The target is a bacterial DUF1653 domain-containing protein.

Target sequence: MNEEARVTLTLSKKAQMLRPGIYEHYKGKRYKVIGVVRHSETLEELVHYQALYGEYGFWVRPLIMFIENITIDGTSVPRFKYLREK

Starting antibody Fv, with heavy chain (HC) and light chain (LC) each numbered sequentially: VH: QVQLVQSGGGVVQPRRSLRLSCAASGFTFSSYYMHWVRQAPGKGLEWVAVITAVFGYAYYADSVKGRFTVSRDNSKNTLYLQMNSLRAEDTSVYYCARLLVVRRRGGLPAFGLDTWGQGTLVTVSS VL: QPVLTQPPSASGSPGQRVTISCSGSSSNINILGINWYQQLPGTAPKLLIYSNNKRASGVPDRFSGSKSGTSASLAISGLQSEDEAVYYCAAAWAGSVVISVFGGGTKLTVL

Every structure and binding outcome here comes from computation, not measurement.

Trial 1 pairs HC Y57I with LC N52K. HC Y57, in CDR-H2, rests on the target's M65, while LC N52, in CDR-L2, hydrogen bonds to the target's E4. Carrying both mutations, the binder is predicted to attach about as firmly as before. The isoleucine covers the target's P62 as well as M65, and the lysine finds no steady partner. Gains and losses may cancel, and the starting design remains the parent sequence.

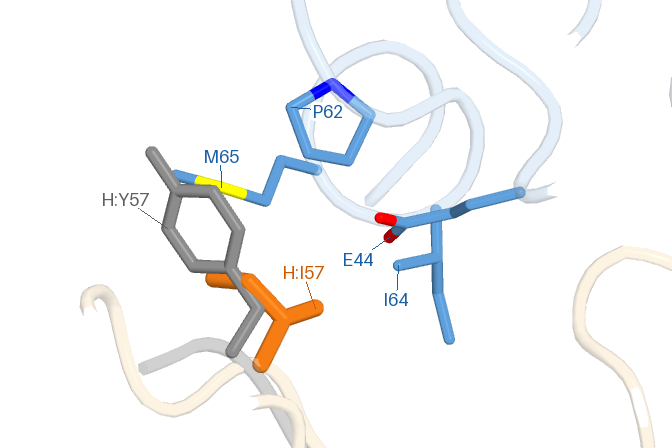
HC Y57I beside target E44, P62, I64 and M65, with the old side chain gray, the new one orange and target residues blue. Throughout, dashed lines are the polar contacts of just the one model drawn; the description keeps to bonds found in a majority of the models.

Trial 2 tries HC T52I+R103L. HC T52, in CDR-H2, only grazes the target's E44, and HC R103, in CDR-H3, does the same to E41. The pair leaves predicted affinity about where it was. Both new side chains settle against those glutamates, but neither can complement a negative charge, which may be why the closer fit earns nothing. Neither is kept.

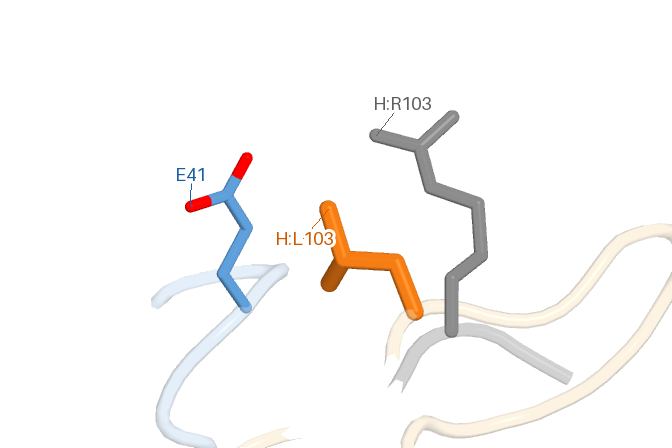
HC R103L beside target E41.

Trial 3 combines HC Y57F with LC S96D. The tyrosine touches the target's M65, and the serine, in CDR-L3, hydrogen bonds to the target's E45, including a backbone-to-backbone bond. Modelled binding resembles that of the parent sequence, which stays. The phenylalanine spans P62 and M65, while the aspartate keeps the backbone bond and forms a salt bridge with the target's K14. It also lies against the acidic E45, possibly offsetting that attraction.

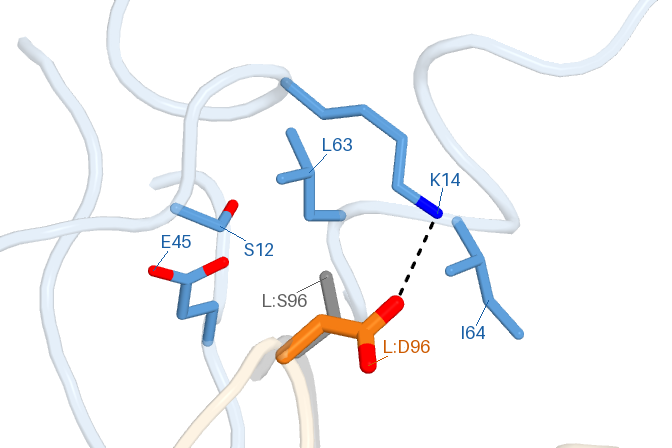
LC S96D among target S12, K14, E45, L63 and I64.

Trial 4 makes the single mutation LC S96P, at the same serine that bonds to the target's E45. With proline here, the binder is expected to hold on more firmly. The backbone bond survives, and the ring nestles against the target's S12 and I64. Nearby, LC N30 engages the target's L9 and T10. Proline probably helps by adding nonpolar contact and stiffening the loop. LC S96P joins the parent sequence.

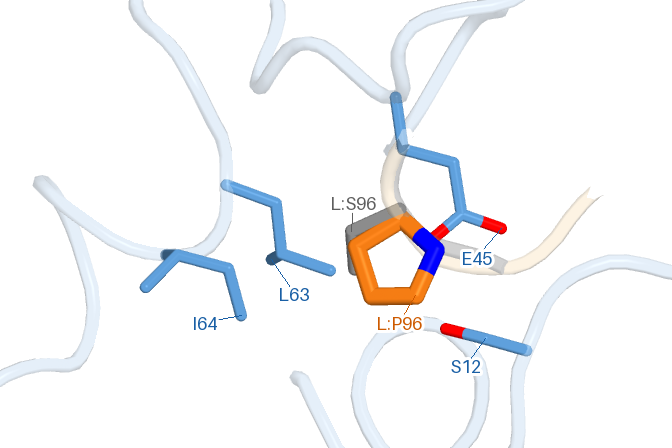
LC S96P among target S12, E45, L63 and I64.

Trial 5 changes CDR-H3 with HC V101K+R104F. The valine just brushes the target's E41, while the arginine lies against its E4 and forms a salt bridge. Together, the mutations improve predicted affinity. The lysine now leans on E41, the phenylalanine hardly reaches E4, and LC N30 gains a backbone bond to the target's T8. A positive charge beside E41 is a plausible benefit, though the pairing prevents crediting either mutation alone. Both are carried forward.

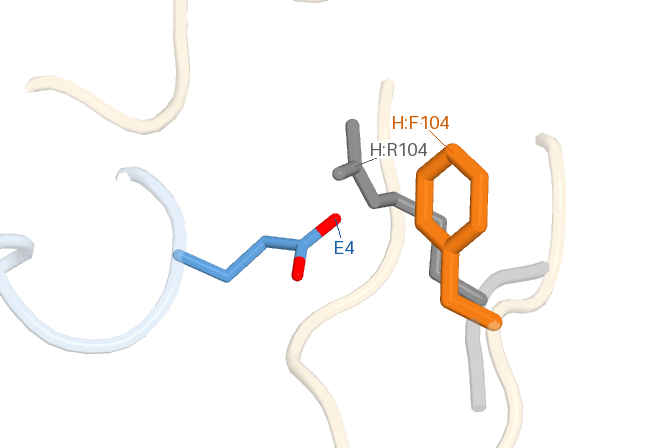
HC R104F near target E4.

Trial 6 tests HC Y57S with LC V97I. By now the tyrosine sits on the target's I64 and M65 and hydrogen bonds to E68, whereas the CDR-L3 valine has no lasting contact. Computed binding is about level with the parent sequence, so neither is adopted. The serine hydrogen bonds to the target's E44 and the isoleucine presses against it, while HC Y59 loses its hold there. This looks like an exchange of partners with no net gain.

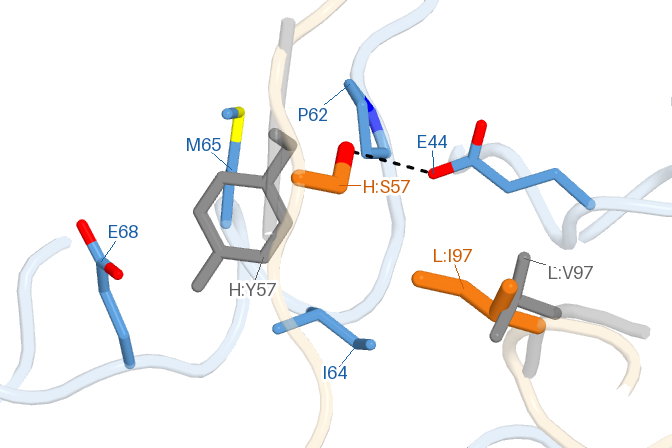
HC Y57S and LC V97I, with target E44, P62, I64, M65 and E68.

Trial 7 introduces LC N30G+G95S. LC N30, in CDR-L1, hydrogen bonds to the target's T8 and T10, and LC G95, in CDR-L3, makes a backbone bond to its R38. This variant is predicted to attach far less firmly and is dropped. The serine keeps the R38 bond, but the new glycine holds nothing steadily. The binder shifts on the target, and HC F55 and Y59 lose L46 and E44 respectively. Either mutation could have unsettled the fit.

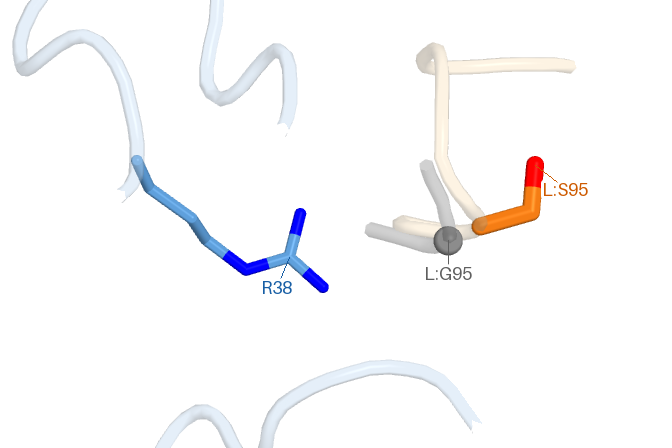
LC G95S beside target R38.

Trial 8 joins HC F55L to LC G95Y. The CDR-H2 phenylalanine covers the target's L46 and P62, and the glycine bonds through its backbone to R38. Predicted affinity falls sharply, and the parent sequence stands. The leucine reaches only P62, while the tyrosine retains the R38 bond. Hydrogen bonds from HC Y33 to the target's T42 and from LC N30 to T10 disappear. Thinner hydrophobic cover may contribute, as may replacing the glycine.

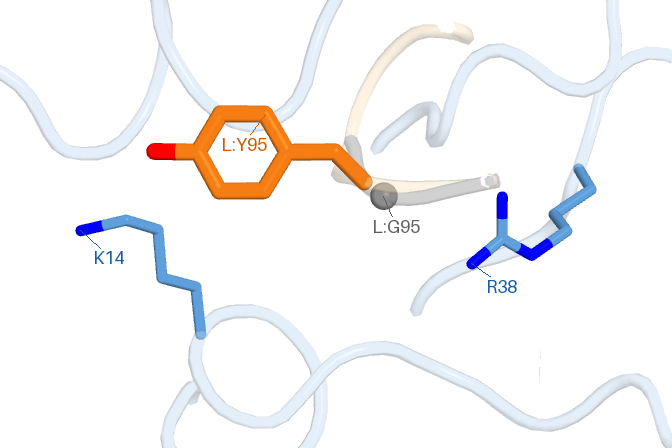
LC G95Y near target K14 and R38.

Trial 9 brings together HC Y57N and LC V98P. The tyrosine contacts the target's I64, M65 and E68, and the CDR-L3 valine rests on its L43. Modelled binding trails far behind the parent sequence, and the pair is discarded. No reliable bound arrangement emerges, so there are no new contacts to interpret. Since serine was tolerated at HC 57 in another pairing, suspicion leans toward the proline, which could distort its loop.

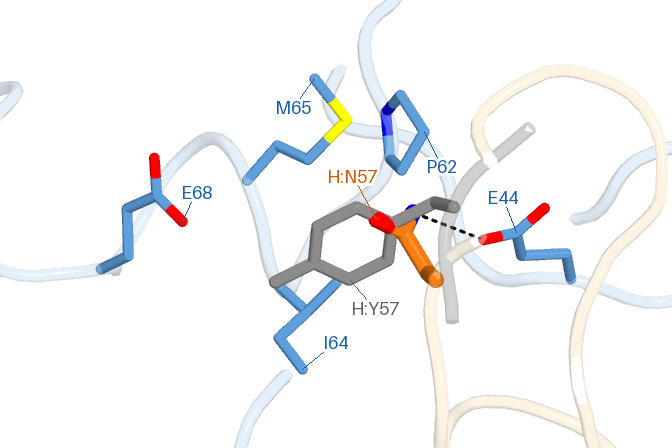
HC Y57N, with target E44, P62, I64, M65 and E68.

Trial 10 tries HC Y57Q+F111R. Alongside the same tyrosine, this replaces a CDR-H3 phenylalanine that lies across the target's T42 and L43. The binder is expected to grip less firmly, so neither mutation stays. The glutamine touches only P62. The arginine hydrogen bonds to the backbone of E41 and T42 and still leans on T42, but leaves L43. The new polar bonds probably fail to repay the lost hydrophobic contact.

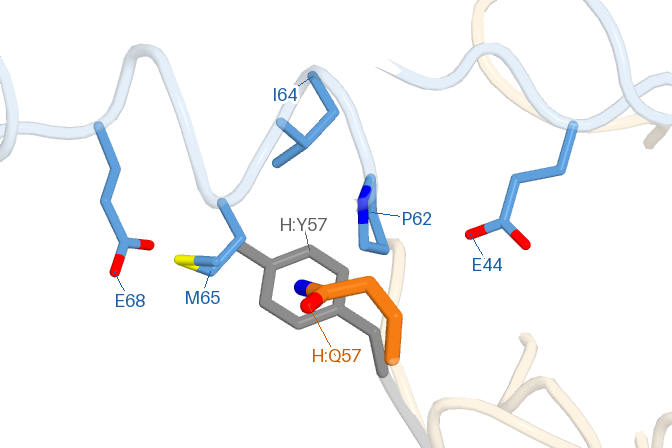
HC Y57Q, with target E44, P62, I64, M65 and E68.

Trial 11 takes LC N52K by itself. In the current parent sequence, this asparagine hydrogen bonds to the target's E3. Predicted affinity is essentially unchanged, and the mutation is set aside. The lysine only skims E4 and forms no salt bridge, suggesting that this contact with the target's acidic N-terminus matters little.

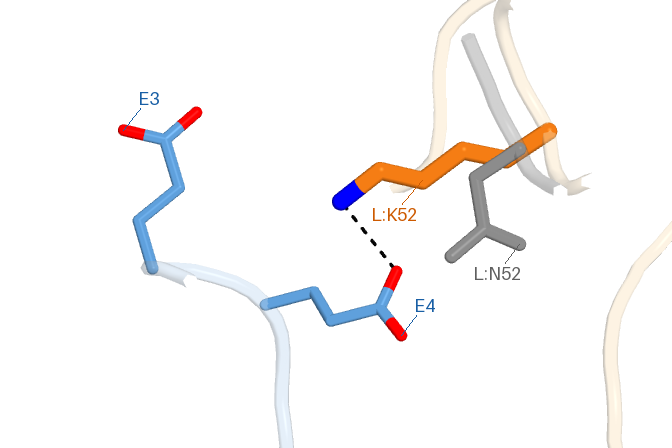
LC N52K near target E3 and E4.

Trial 12 isolates LC N30G, removing the asparagine that bonds to the backbone of the target's T8 and to both backbone and side chain of T10. Computed binding falls short of the parent sequence, which is retained. Glycine makes no stable contact, and although LC I31 and A94 pick up the target's V7 and L9, that apparently cannot replace the hydrogen bonds. The drop is smaller than in trial 7, implying that LC G95S added to that loss.

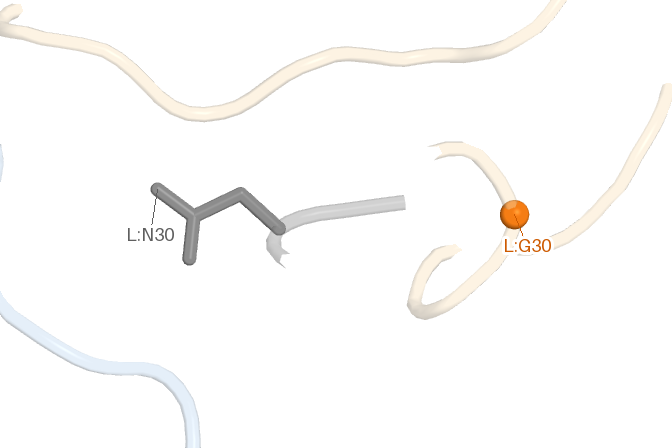
LC N30G with the old binder overlaid on the new pose and no target residue close enough to draw.

Trial 13 puts histidine in place of that same partner of the target's T8 and T10, giving LC N30H. The binder is predicted to attach more weakly, and the asparagine stays. Histidine can form hydrogen bonds, yet here it has no steady target contact. With both a smaller and a larger replacement falling short, the site seems to need asparagine's particular shape.

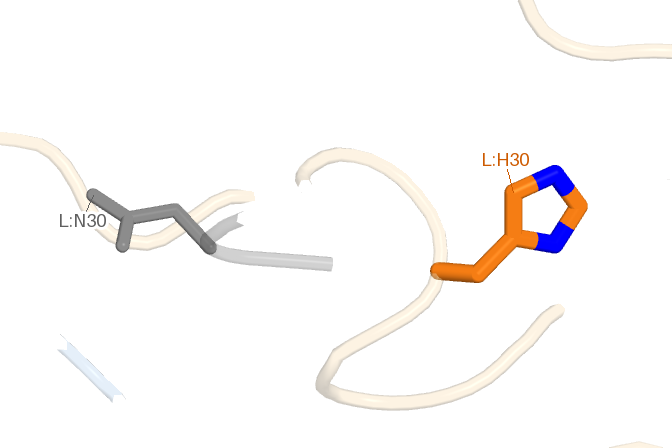
LC N30H with the old binder overlaid on the new pose and no target residue near enough to show.

Trial 14 combines HC Y33V with LC I29Y. The CDR-H1 tyrosine rests on the target's T42 and hydrogen bonds to T42 and E44, while the CDR-L1 isoleucine lightly touches its T8 and T10. The pair raises predicted affinity. The valine has no steady contact, the new tyrosine lies against T8, and HC Y57 extends onto the target's P62. Better packing may outweigh the lost bonds, but the contacts do not settle which mutation helps. Both enter the parent sequence.

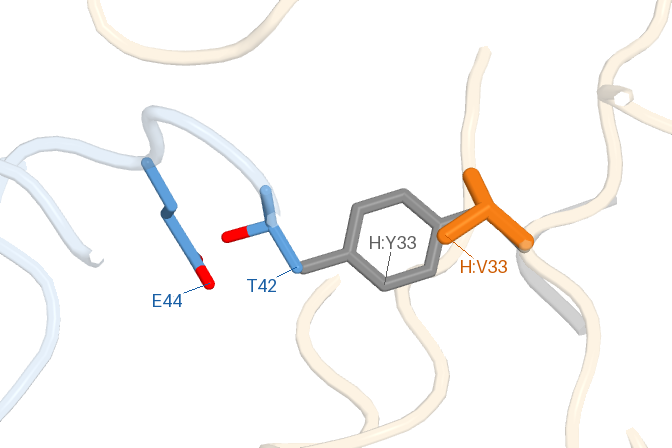
HC Y33V near target T42 and E44.

Trial 15 tests LC G95K alone, at the glycine whose backbone bonds to the target's R38. Modelled binding is far weaker than that of the parent sequence, and the glycine is kept. The R38 bond persists, but the lysine takes over the target's S12 from LC P96. Serine, tyrosine and lysine here have all accompanied large losses despite keeping that bond, so the loop probably needs glycine's small size or backbone freedom.

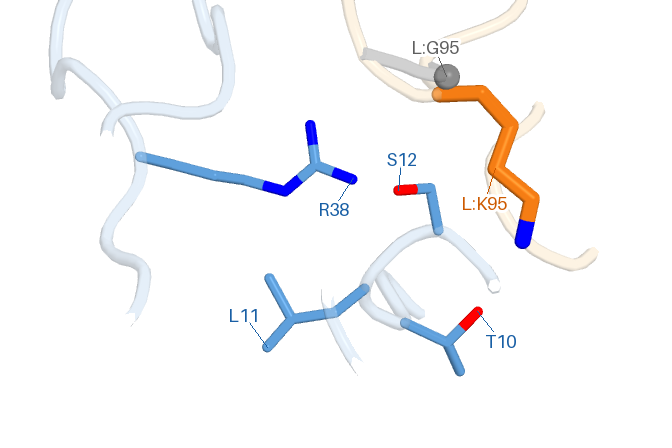
LC G95K among target T10, L11, S12 and R38.

Trial 16 makes HC G107F+F111R in CDR-H3. The glycine has no regular partner, and HC F111 covers the target's T42 and L43. With these mutations, the binder is expected to hold less tightly, so both are left behind. The new phenylalanine scarcely meets the target's E4. The arginine bonds to the backbone of E41, while HC K101 and R103 lose their salt bridges to that glutamate, perhaps because positive charges crowd the site.

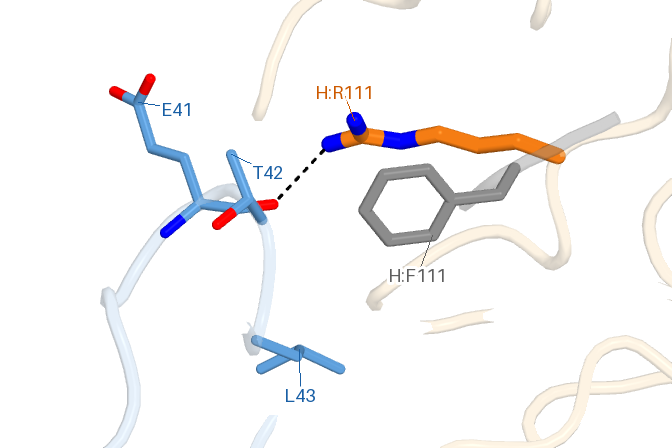
HC F111R with target E41, T42 and L43.

Trial 17 pairs HC F111R with LC N52K. The phenylalanine sits on the target's T42 and L43, and the asparagine now has no steady contact. Predicted affinity declines, leaving the parent sequence in place. The lysine grazes E4. The arginine touches T42 and bonds to E41's backbone, but L43 contact and the same salt bridges are lost. Because LC N52K alone was neutral earlier, and every variant with HC F111R loses ground, the arginine is the likely cause.

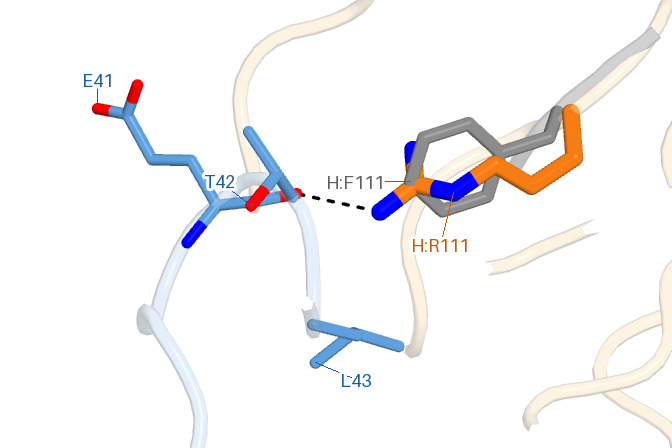
HC F111R beside target E41, T42 and L43.

The best design overall comes from trial 14 and carries HC Y33V+V101K+R104F and LC I29Y+S96P. It is predicted to bind far better than the starting design, with a confidently modelled interface.

Final sequence: VH: QVQLVQSGGGVVQPRRSLRLSCAASGFTFSSYVMHWVRQAPGKGLEWVAVITAVFGYAYYADSVKGRFTVSRDNSKNTLYLQMNSLRAEDTSVYYCARLLKVRFRGGLPAFGLDTWGQGTLVTVSS VL: QPVLTQPPSASGSPGQRVTISCSGSSSNYNILGINWYQQLPGTAPKLLIYSNNKRASGVPDRFSGSKSGTSASLAISGLQSEDEAVYYCAAAWAGPVVISVFGGGTKLTVL

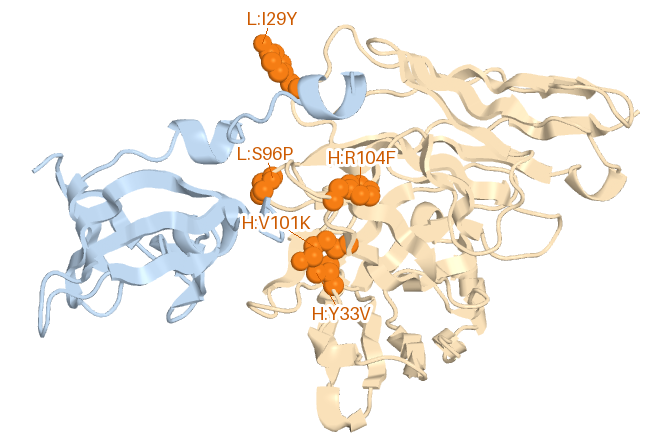
The final complex, with the target pale blue, the binder pale orange and side chains that differ from the start as orange spheres.

Against this target, the predictions favor nonpolar cover for its hydrophobic residues. HC F111, LC L32 and LC V98 gather on the target's L43, HC L108 covers V7 and L9, and LC P96 fits against S12 and I64. The aromatic HC F55 and Y57 span the target's L46, P62, I64 and M65, although HC 57 tolerates some substitutions.

Polar contacts appear to need precise placement. The favored design has asparagine at LC 30 for the target's T8 and T10, with tyrosine at LC 29 against T8. Positive side chains at HC 101 and 103 meet the target's E41, HC Y59 bonds to E44, and the CDR-L3 backbone bonds to R38 and E45.

The predictions argue against any side chain at LC 95, replacing LC N30, arginine at HC 111 and, less certainly, proline at LC 98. They show little reward for adding positive charge at LC 52 near the target's N-terminal glutamates.